A nanobody against UPF0235 protein ENJ00_10210: design review

The target is UPF0235 protein ENJ00_10210 from Planctomycetota, and the binder is a nanobody.

Target sequence: MSPIEPTDGGVLIRIKAVPGAKREQIAGRLGDRLKVKVSAPPEAGKANKAICAIIAKQLAVKSAAVEVIKGMSNPEKTIRVLGISAEVARDRLGLGEESA

Starting nanobody, numbered straight along the chain like the target: DVQLVESGGGSVQAGGSLRLSCAASGKIYRIRTMGWFRQAPGKEREGVAAGGTRDGDTYYADSVKGRFTVSLDNAENTVYLQMNSLKPEDTALYYCAASRLVITSDIEAEDFHYWGQGTQVTVSS

Predicted starting complex, target first:
């Protein structure tokens, strides 16, 4: 199952937040989730804001387009990203060739 | 679909300098980070330095800070490694690498998608 699901107006991205990093870092795929290393505890709201920021930077979208919609207090989160297609999101996240 | 070609390796005496180059070709618009790894005989490949192709931020292993400088020429799609004050411990096969991901702190091989063939650097005392 892909970490990325198309939705109306954008995509949903399933992620797994992994603690212990100095800075937020997208770190490839972990099963059906995109691994995201975080500096704050994955359960904290601070981690959610930082995750959305690194995803926005990676995908070249505005911060306002990126939001945690599921798993606010859980390491396993779902992120909604507006204004981007699933194909473009996969490519920019380094997943495009692997999903074939 | 991205090819990386290193050059600039060679032999120098301790205290000397070398400059490595790596030219990227193909679907280079996918590259968000370019950098350098090295592998000495009997050791694991380790991250040396990396730079962001969009933001220009640079990152270094502690063992090379102050001695090595990574730089990117986006017009030529080339990353450089200027190596000063070389030590025998710097002897290794140096690999150019590129990633589709923004790399912010840790230079880990699992996060890089494209690799060059490597260029040998030998530092003699």
């Amino acid at each position: 199952m892909s970490p990325i699901e198309p939705t109306d107006g954008g995509v949903l991205i399933r992620i797994k937040a992994v603690p212990g990093a100095k800075r937020e870092q997208i770190a490839g795929r972990l099963g059906d989730r995109l691994k995201v290393k975080v500096s704050a505890p994955p359960e904290a709201g601070k981690a959610n804001k930082a995750i959305c920021a690194i995803i926005a930077k990676q995908l070249a979208v505005k911060s306002a387009a990126v939001e945690v919609i599921k798993g606010m207090s859980n390491p396993e989160k779902t992120i909604r990203v507006l204004g981007i297609s699933a194909e473009v999101a996969r490519d920019r996240l380094g997943l495009g060739e692997e999903s074939a | 679909d991205v090819q990386l070609v290193e050059s600039g390796g060679g032999s120098v005496q301790a205290g000397g300098s070398l400059r490595l180059s790596c030219a990227a070709s193909g679907k280079i618009y996918r590259i968000r980070t370019m950098g350098w790894f090295r592998q000495a005989p009997g050791k694991e490949r380790e991250g040396v330095a990396a730079g962001g192709t969009r933001d220009g931020d640079t990152y270094y292993a502690d063992s090379v800070k102050g001695r090595f400088t990574v730089s990117l020429d986006n017009a030529e799609n080339t990353v450089y490694l200027q190596m000063n004050s070389l030590k025998p411990e710097d002897t290794a096969l140096y690999y150019c690498a590129a990633s589709r991901l923004v790399i912010t702190s840790d230079i880990e091989a699992e996060d890089f998608h494209y690799w060059g063939q490597g260029t040998q650097v030998t530092v003699s005392s």

The structures and the binding outcomes described here all come from a structure prediction model; nothing was measured in an assay.

The first mutant combined two edits to the starting nanobody, R32->Y in CDR1 and L101->F in CDR3. It was probably a better binder and became the current lead. The side chain of R32 had hydrogen-bonded to the backbone of the target's K57 and Q58; Y32 lay against the side chains of Q58 and R92 instead. L101 had touched I26 and L93 of the target, while F101 reached I26, A27, G28, Q58 and L93. Nearby, the binder's E110 gained a salt bridge with K37 and its D111 settled against Q25. The larger, aromatic F101 probably covers more of this mostly nonpolar patch, but the two edits came together, so neither can be given the credit.

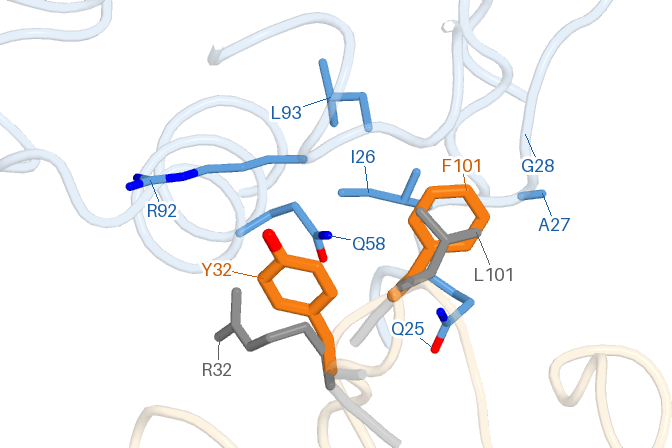
Close-up of R32->Y and L101->F with target residues Q25, I26, A27, G28, Q58, R92 and L93; the old side chains are gray, the new ones orange and the target's residues blue. The close-ups each come from a single predicted structure, whose polar contacts are dashed; some don't hold up in repeat predictions, and the text doesn't count them.

The next mutant carried Y29->R, also in CDR1. Set against the current lead, it was predicted to outperform it, and it took over as the lead. Y29 had rested against D91, an acidic residue on a target helix. R29 formed a salt bridge with that same residue. A positive charge plausibly suits an acidic neighbor better than an uncharged tyrosine does.

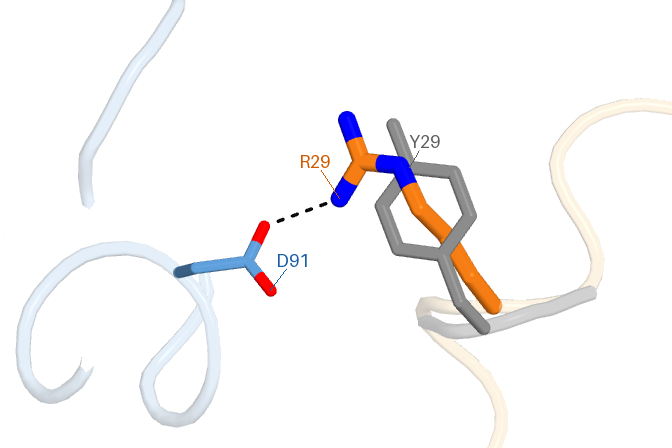
Close-up of Y29->R with target residue D91.

Position 32 was then revisited with Y32->W. With this edit, predicted binding was badly compromised, and the current lead stayed in place. The contacts do not explain the drop. W32 still lay against Q58 and R92, the binder's R30 picked up a salt bridge with D91, and its D55 came to rest on K57. Tryptophan is bulkier than tyrosine, and the extra size may fit poorly here, though that is only an inference.

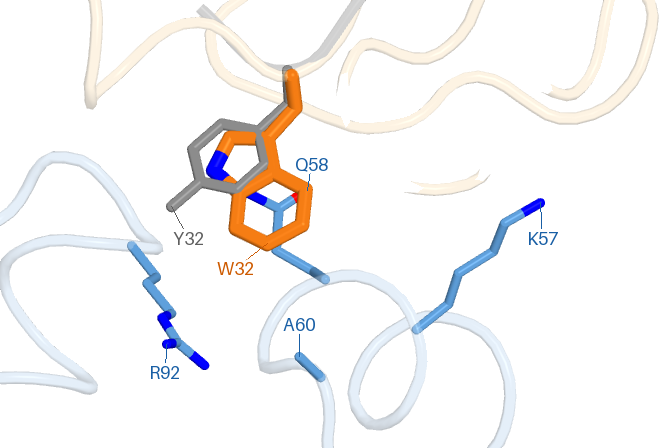
Close-up of Y32->W with target residues K57, Q58, A60 and R92.

Two CDR2 edits followed in one mutant, D57->E and Y59->L. Together they appeared strongly detrimental to predicted binding, and the lead was kept. The binder's D57 had a salt bridge with the target's K57, and E57 preserved it. Y59 had made only slight contact with K57, and L59 made no lasting contact with the target at all. Further away, F101 lost its contact with Q58 and V102 lost its contact with I54, while R30 gained a salt bridge with D91. The loosened CDR3 contacts may account for part of the loss, but the pair does not show which edit was responsible.

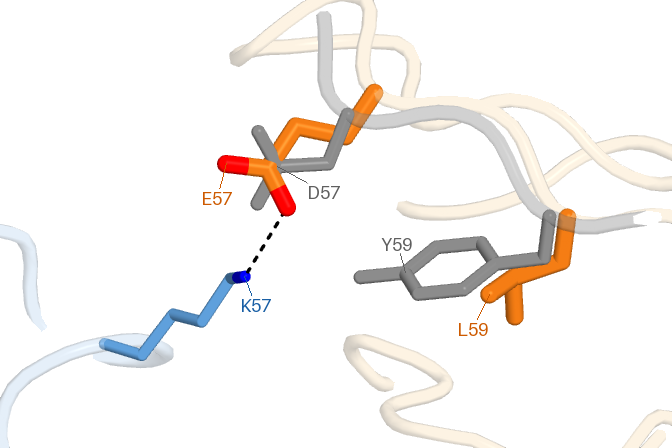
Close-up of D57->E and Y59->L with target residue K57.

Y32->F was a smaller change, removing only the hydroxyl group from the CDR1 tyrosine. The mutant's affinity for the target was estimated to be close to that of the current lead, which was retained. F32 kept the contacts with Q58 and R92. The likely reading is that the ring matters here and the hydroxyl adds little.

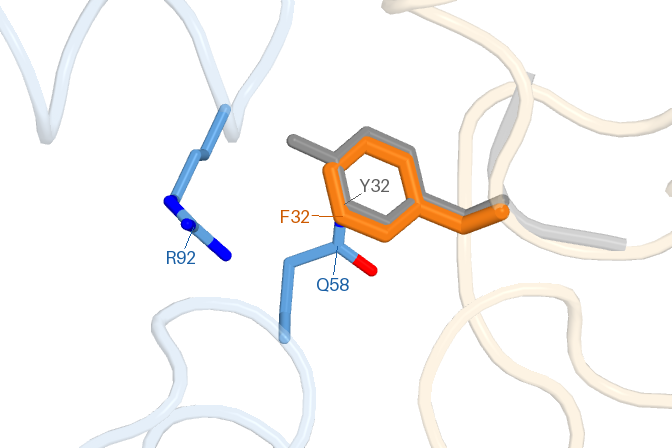
Close-up of Y32->F with target residues Q58 and R92.

Attention moved to the far part of CDR3 with E108->F. This was probably a much better binder, and it became the current lead. In the starting design E108 had a salt bridge with K37, but in the lead being edited it no longer held any steady contact with the target. F108 lay across K22 and R23, in a loop of the target. The binder's E110 gained a salt bridge with R23, while D111 gave up one with K37. A flat aromatic ring can rest against the long side chains of lysine and arginine, which may be why it does well where the glutamate was idle.

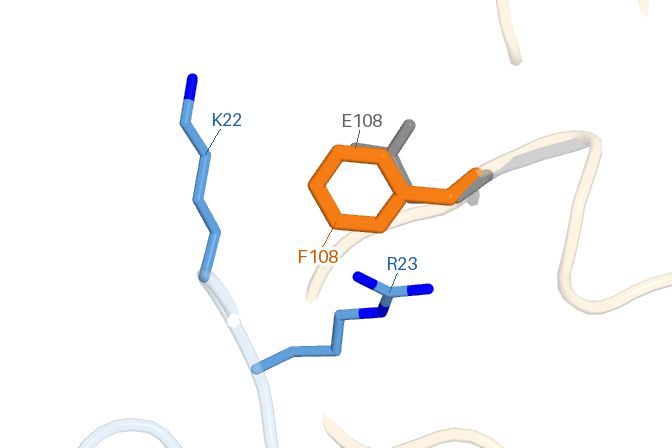
Close-up of E108->F with target residues K22 and R23.

S105->N tested a nearby CDR3 residue. Compared with the current lead, it was predicted to underperform, so the lead did not change. S105 had made only light contact with R23, and N105 made none that lasted. The side chain of the binder's T104 also lost its hydrogen bond to the backbone of E24. The larger asparagine may have disturbed its neighbor, though the contacts only hint at this.

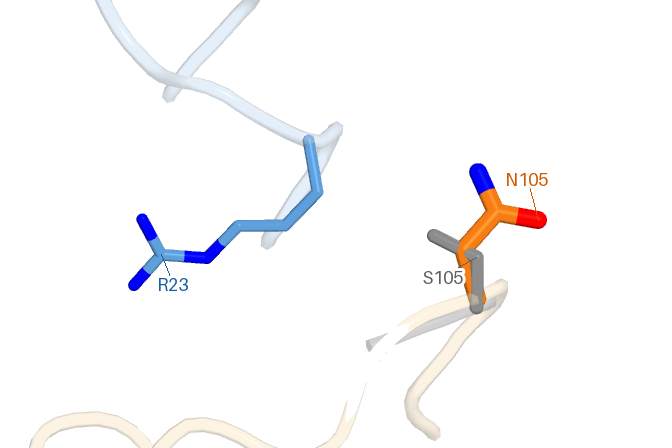
Close-up of S105->N with target residue R23.

With V102->T, a CDR3 valine became a threonine of similar size but greater polarity. Binding was predicted to be compromised, and the lead carried on unchanged. V102 had lain against I54, K57 and Q58 while its backbone hydrogen-bonded to Q25 and Q58. T102 kept the backbone bonds and the contacts with K57 and Q58 but lost I54. The backbone of the binder's I103 gained a hydrogen bond to K57, which evidently did not make up for it in the prediction. Threonine's polar hydroxyl is probably a poorer match for the nonpolar I54.

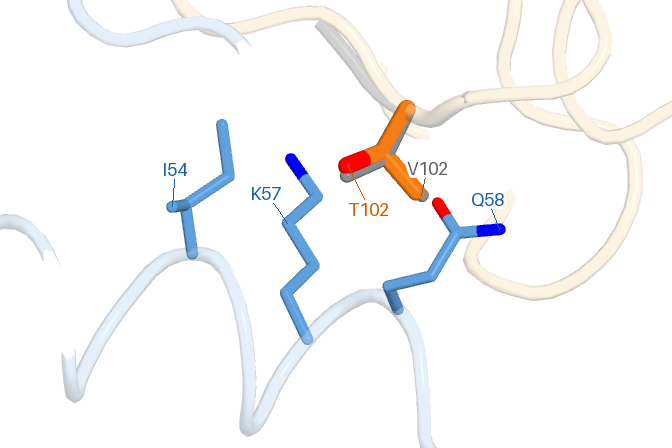
Close-up of V102->T with target residues I54, K57 and Q58.

The following mutant paired V102->Y with E110->S, both in CDR3. The pair appeared highly detrimental to predicted binding, and the lead held. Y102 kept the backbone hydrogen bonds and still touched K57 and Q58, but it too lost I54. E110 had a salt bridge with R23, and S110 offered only a passing contact with K37. The binder's T104 also left I54, and its R54 came close to the target's R92, placing like charges together. D111 gained a salt bridge with K37. Losing a charge pair and a nonpolar contact may both have hurt, but the mutant cannot separate the two edits.

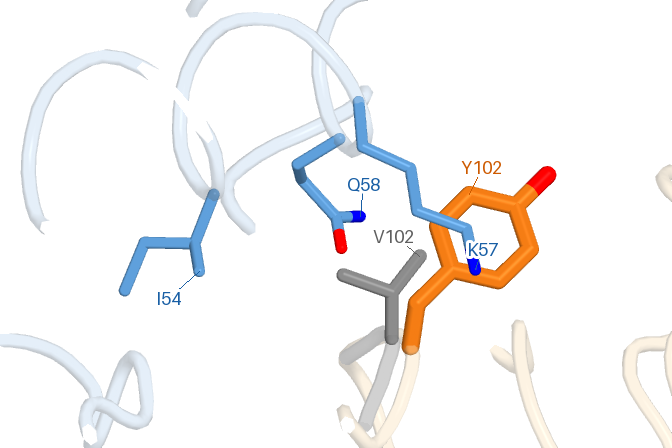
Close-up of V102->Y with target residues I54, K57 and Q58.

S105->Y put a large aromatic residue where serine had been. Its affinity for the target was estimated to be far lower than that of the current lead, which stayed. Y105 did lie against R23, a fuller contact than S105 had made. However, the binder's E110 and D111 both lost their salt bridges with R23, and D111 paired with K37 instead. The bulky tyrosine probably crowded out those acids, trading charge pairing for surface contact.

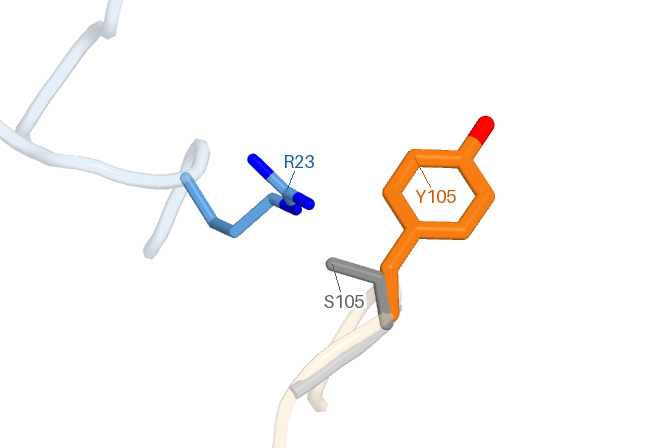
Close-up of S105->Y with target residue R23.

Y32->M replaced the CDR1 ring with a flexible, nonpolar chain. It was probably a much worse binder, and the lead was unchanged. M32 stayed against Q58 but lost R92. The binder's R54 moved near R92, like charge beside like charge, and the side chain of T104 lost its hydrogen bond to the backbone of E24. R30 gained a salt bridge with D91. Methionine has no aromatic face to set against R92, which may be part of the cost.

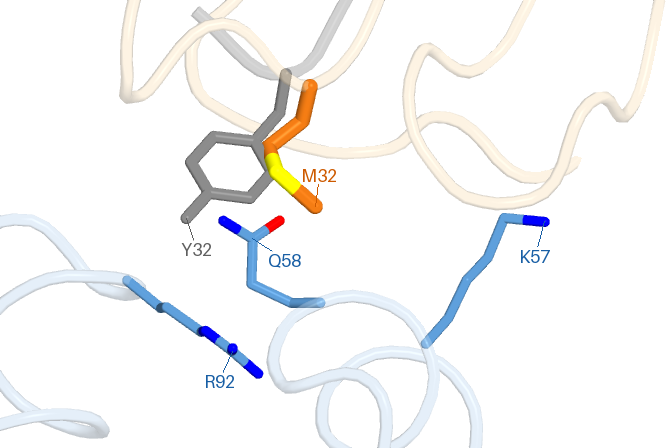
Close-up of Y32->M with target residues K57, Q58 and R92.

Y32->Q and F101->I were then made together, removing an aromatic ring from CDR1 and another from CDR3. Against the current lead, the mutant was predicted to fall far short, and it was set aside. The lead's Y32 lay against Q58 and R92, and its F101 against I26, G28, Q58 and L93. In the mutant the model could not settle on a reliable placement for either new side chain, so their contacts cannot be compared. Loss of both rings is a plausible cause, with no way to divide the blame.

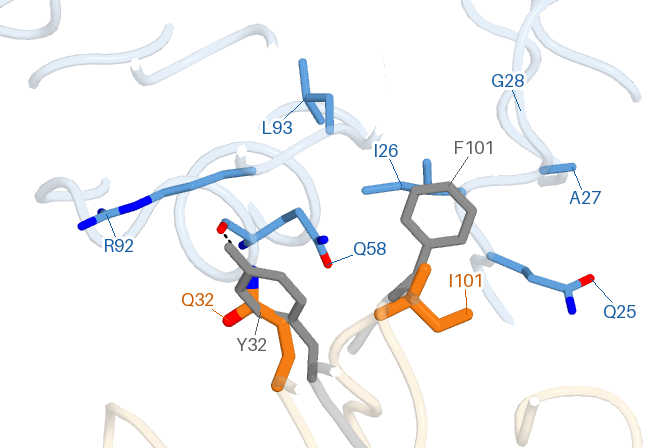
Close-up of Y32->Q and F101->I with target residues Q25, I26, A27, G28, Q58, R92 and L93.

D111->Q exchanged a CDR3 acid for an uncharged side chain of slightly greater length. Predicted binding was compromised, and the lead remained. D111 had a salt bridge with R23 and lay against Q25. Q111 only brushed E24 and Q25, and the backbone of the binder's V102 lost its hydrogen bond to Q25. Without a negative charge, glutamine cannot form a salt bridge with R23, which is the likeliest reason for the loss.

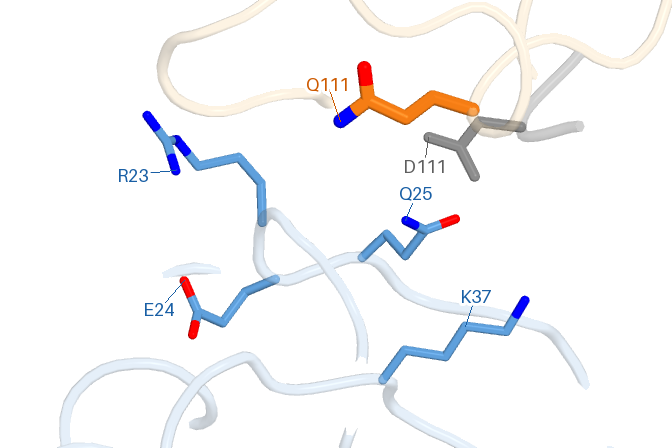
Close-up of D111->Q with target residues R23, E24, Q25 and K37.

F101->W kept an aromatic residue at the center of the CDR3 contact but enlarged it. The edit appeared detrimental to predicted binding, and the lead was kept. The contacts do not say why: W101 still touched I26, G28, Q58 and L93, and its side chain added a hydrogen bond to the backbone of I26. The extra bulk may be harder to accommodate.

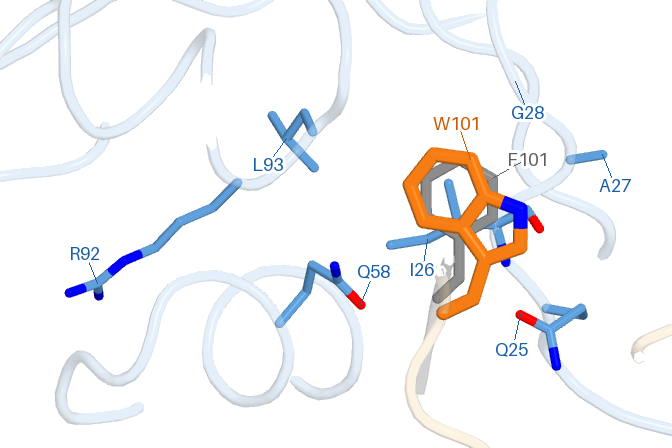
Close-up of F101->W with target residues Q25, I26, A27, G28, Q58, R92 and L93.

Another pair joined Y59->F in CDR2 to F101->Q in CDR3. The mutant's affinity was estimated to be far lower than that of the current lead, which was not replaced. In the lead, Y59 hydrogen-bonded to K57 and F101 covered I26, G28, Q58 and L93. Neither F59 nor Q101 was placed reliably by the model. A polar glutamine is probably a poor substitute for phenylalanine on this patch, but the loss of the Y59 hydroxyl may also have contributed.

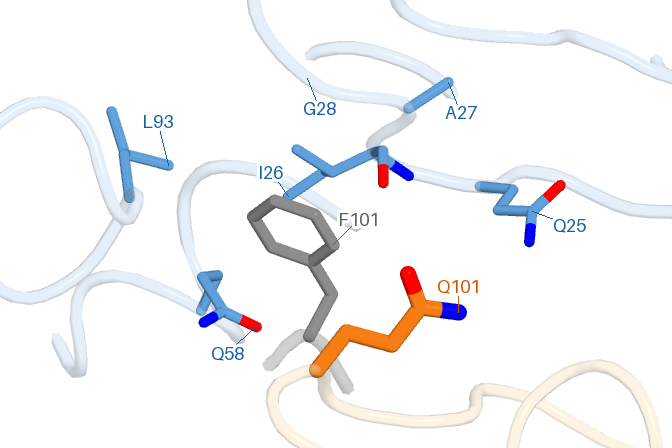
Close-up of F101->Q with target residues Q25, I26, A27, G28, Q58 and L93.

R29->K and R30->S changed two neighboring CDR1 arginines at once. This was probably a neutral change, and the lead stood. R29 had a salt bridge with D91, and R30 had salt bridges with E97 and E98. K29 and S30 held no steady contact with the target. The contacts therefore do not explain the unchanged prediction; these salt bridges may simply contribute little in this context.

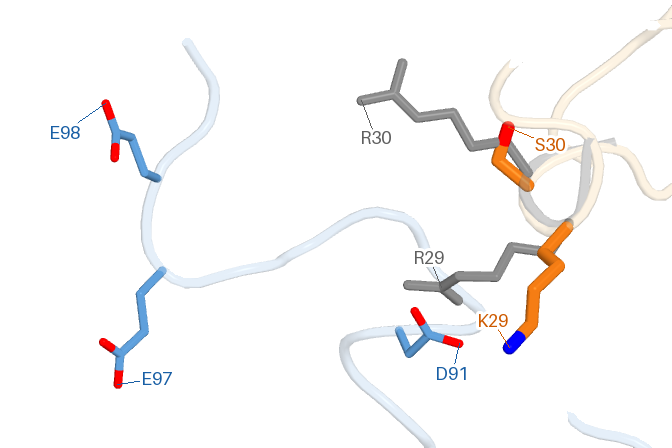
Close-up of R29->K and R30->S with target residues D91, E97 and E98.

The overall best design was therefore the E108->F mutant, which also carried R32->Y, L101->F and Y29->R. It was predicted to bind far better than the starting nanobody.

Final nanobody: DVQLVESGGGSVQAGGSLRLSCAASGKIRRIYTMGWFRQAPGKEREGVAAGGTRDGDTYYADSVKGRFTVSLDNAENTVYLQMNSLKPEDTALYYCAASRFVITSDIFAEDFHYWGQGTQVTVSS

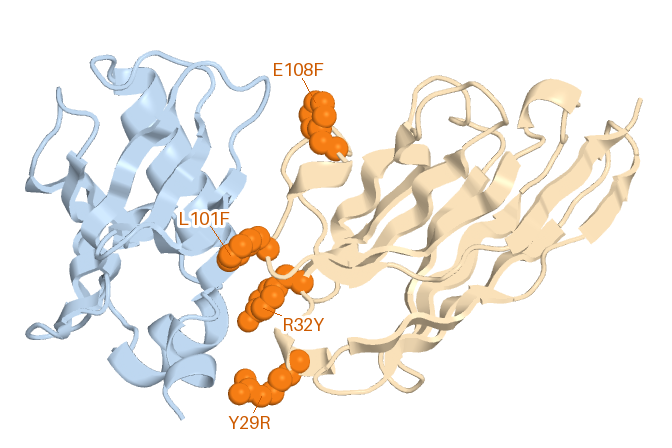
The whole final complex, with the target in pale blue, the binder in pale orange and the side chains that differ from the start as orange spheres.

For this target, the predictions favor a binder built around CDR3. Position 101 wants phenylalanine against I26, G28, Q58 and L93: tryptophan did worse alone, and isoleucine and glutamine did far worse in pairs. Position 102 favors valine, whose nonpolar side chain reaches I54. Phenylalanine at 108 suits K22 and R23. Position 111 favors aspartate near R23, and an acid at 110 looks useful too, though it was removed only alongside another edit. Position 105 is best left as serine, since both larger replacements lowered predicted binding.

In CDR1, position 32 favors tyrosine or phenylalanine against Q58 and R92, while tryptophan and methionine are best avoided. Arginine at 29 helped beside D91, yet changing it to lysine together with R30->S cost nothing, so the exact salt bridges to D91, E97 and E98 seem less critical. In CDR2, keeping D57 and Y59 near the target's K57 is the cautious choice, because they were edited only in pairs that failed in prediction.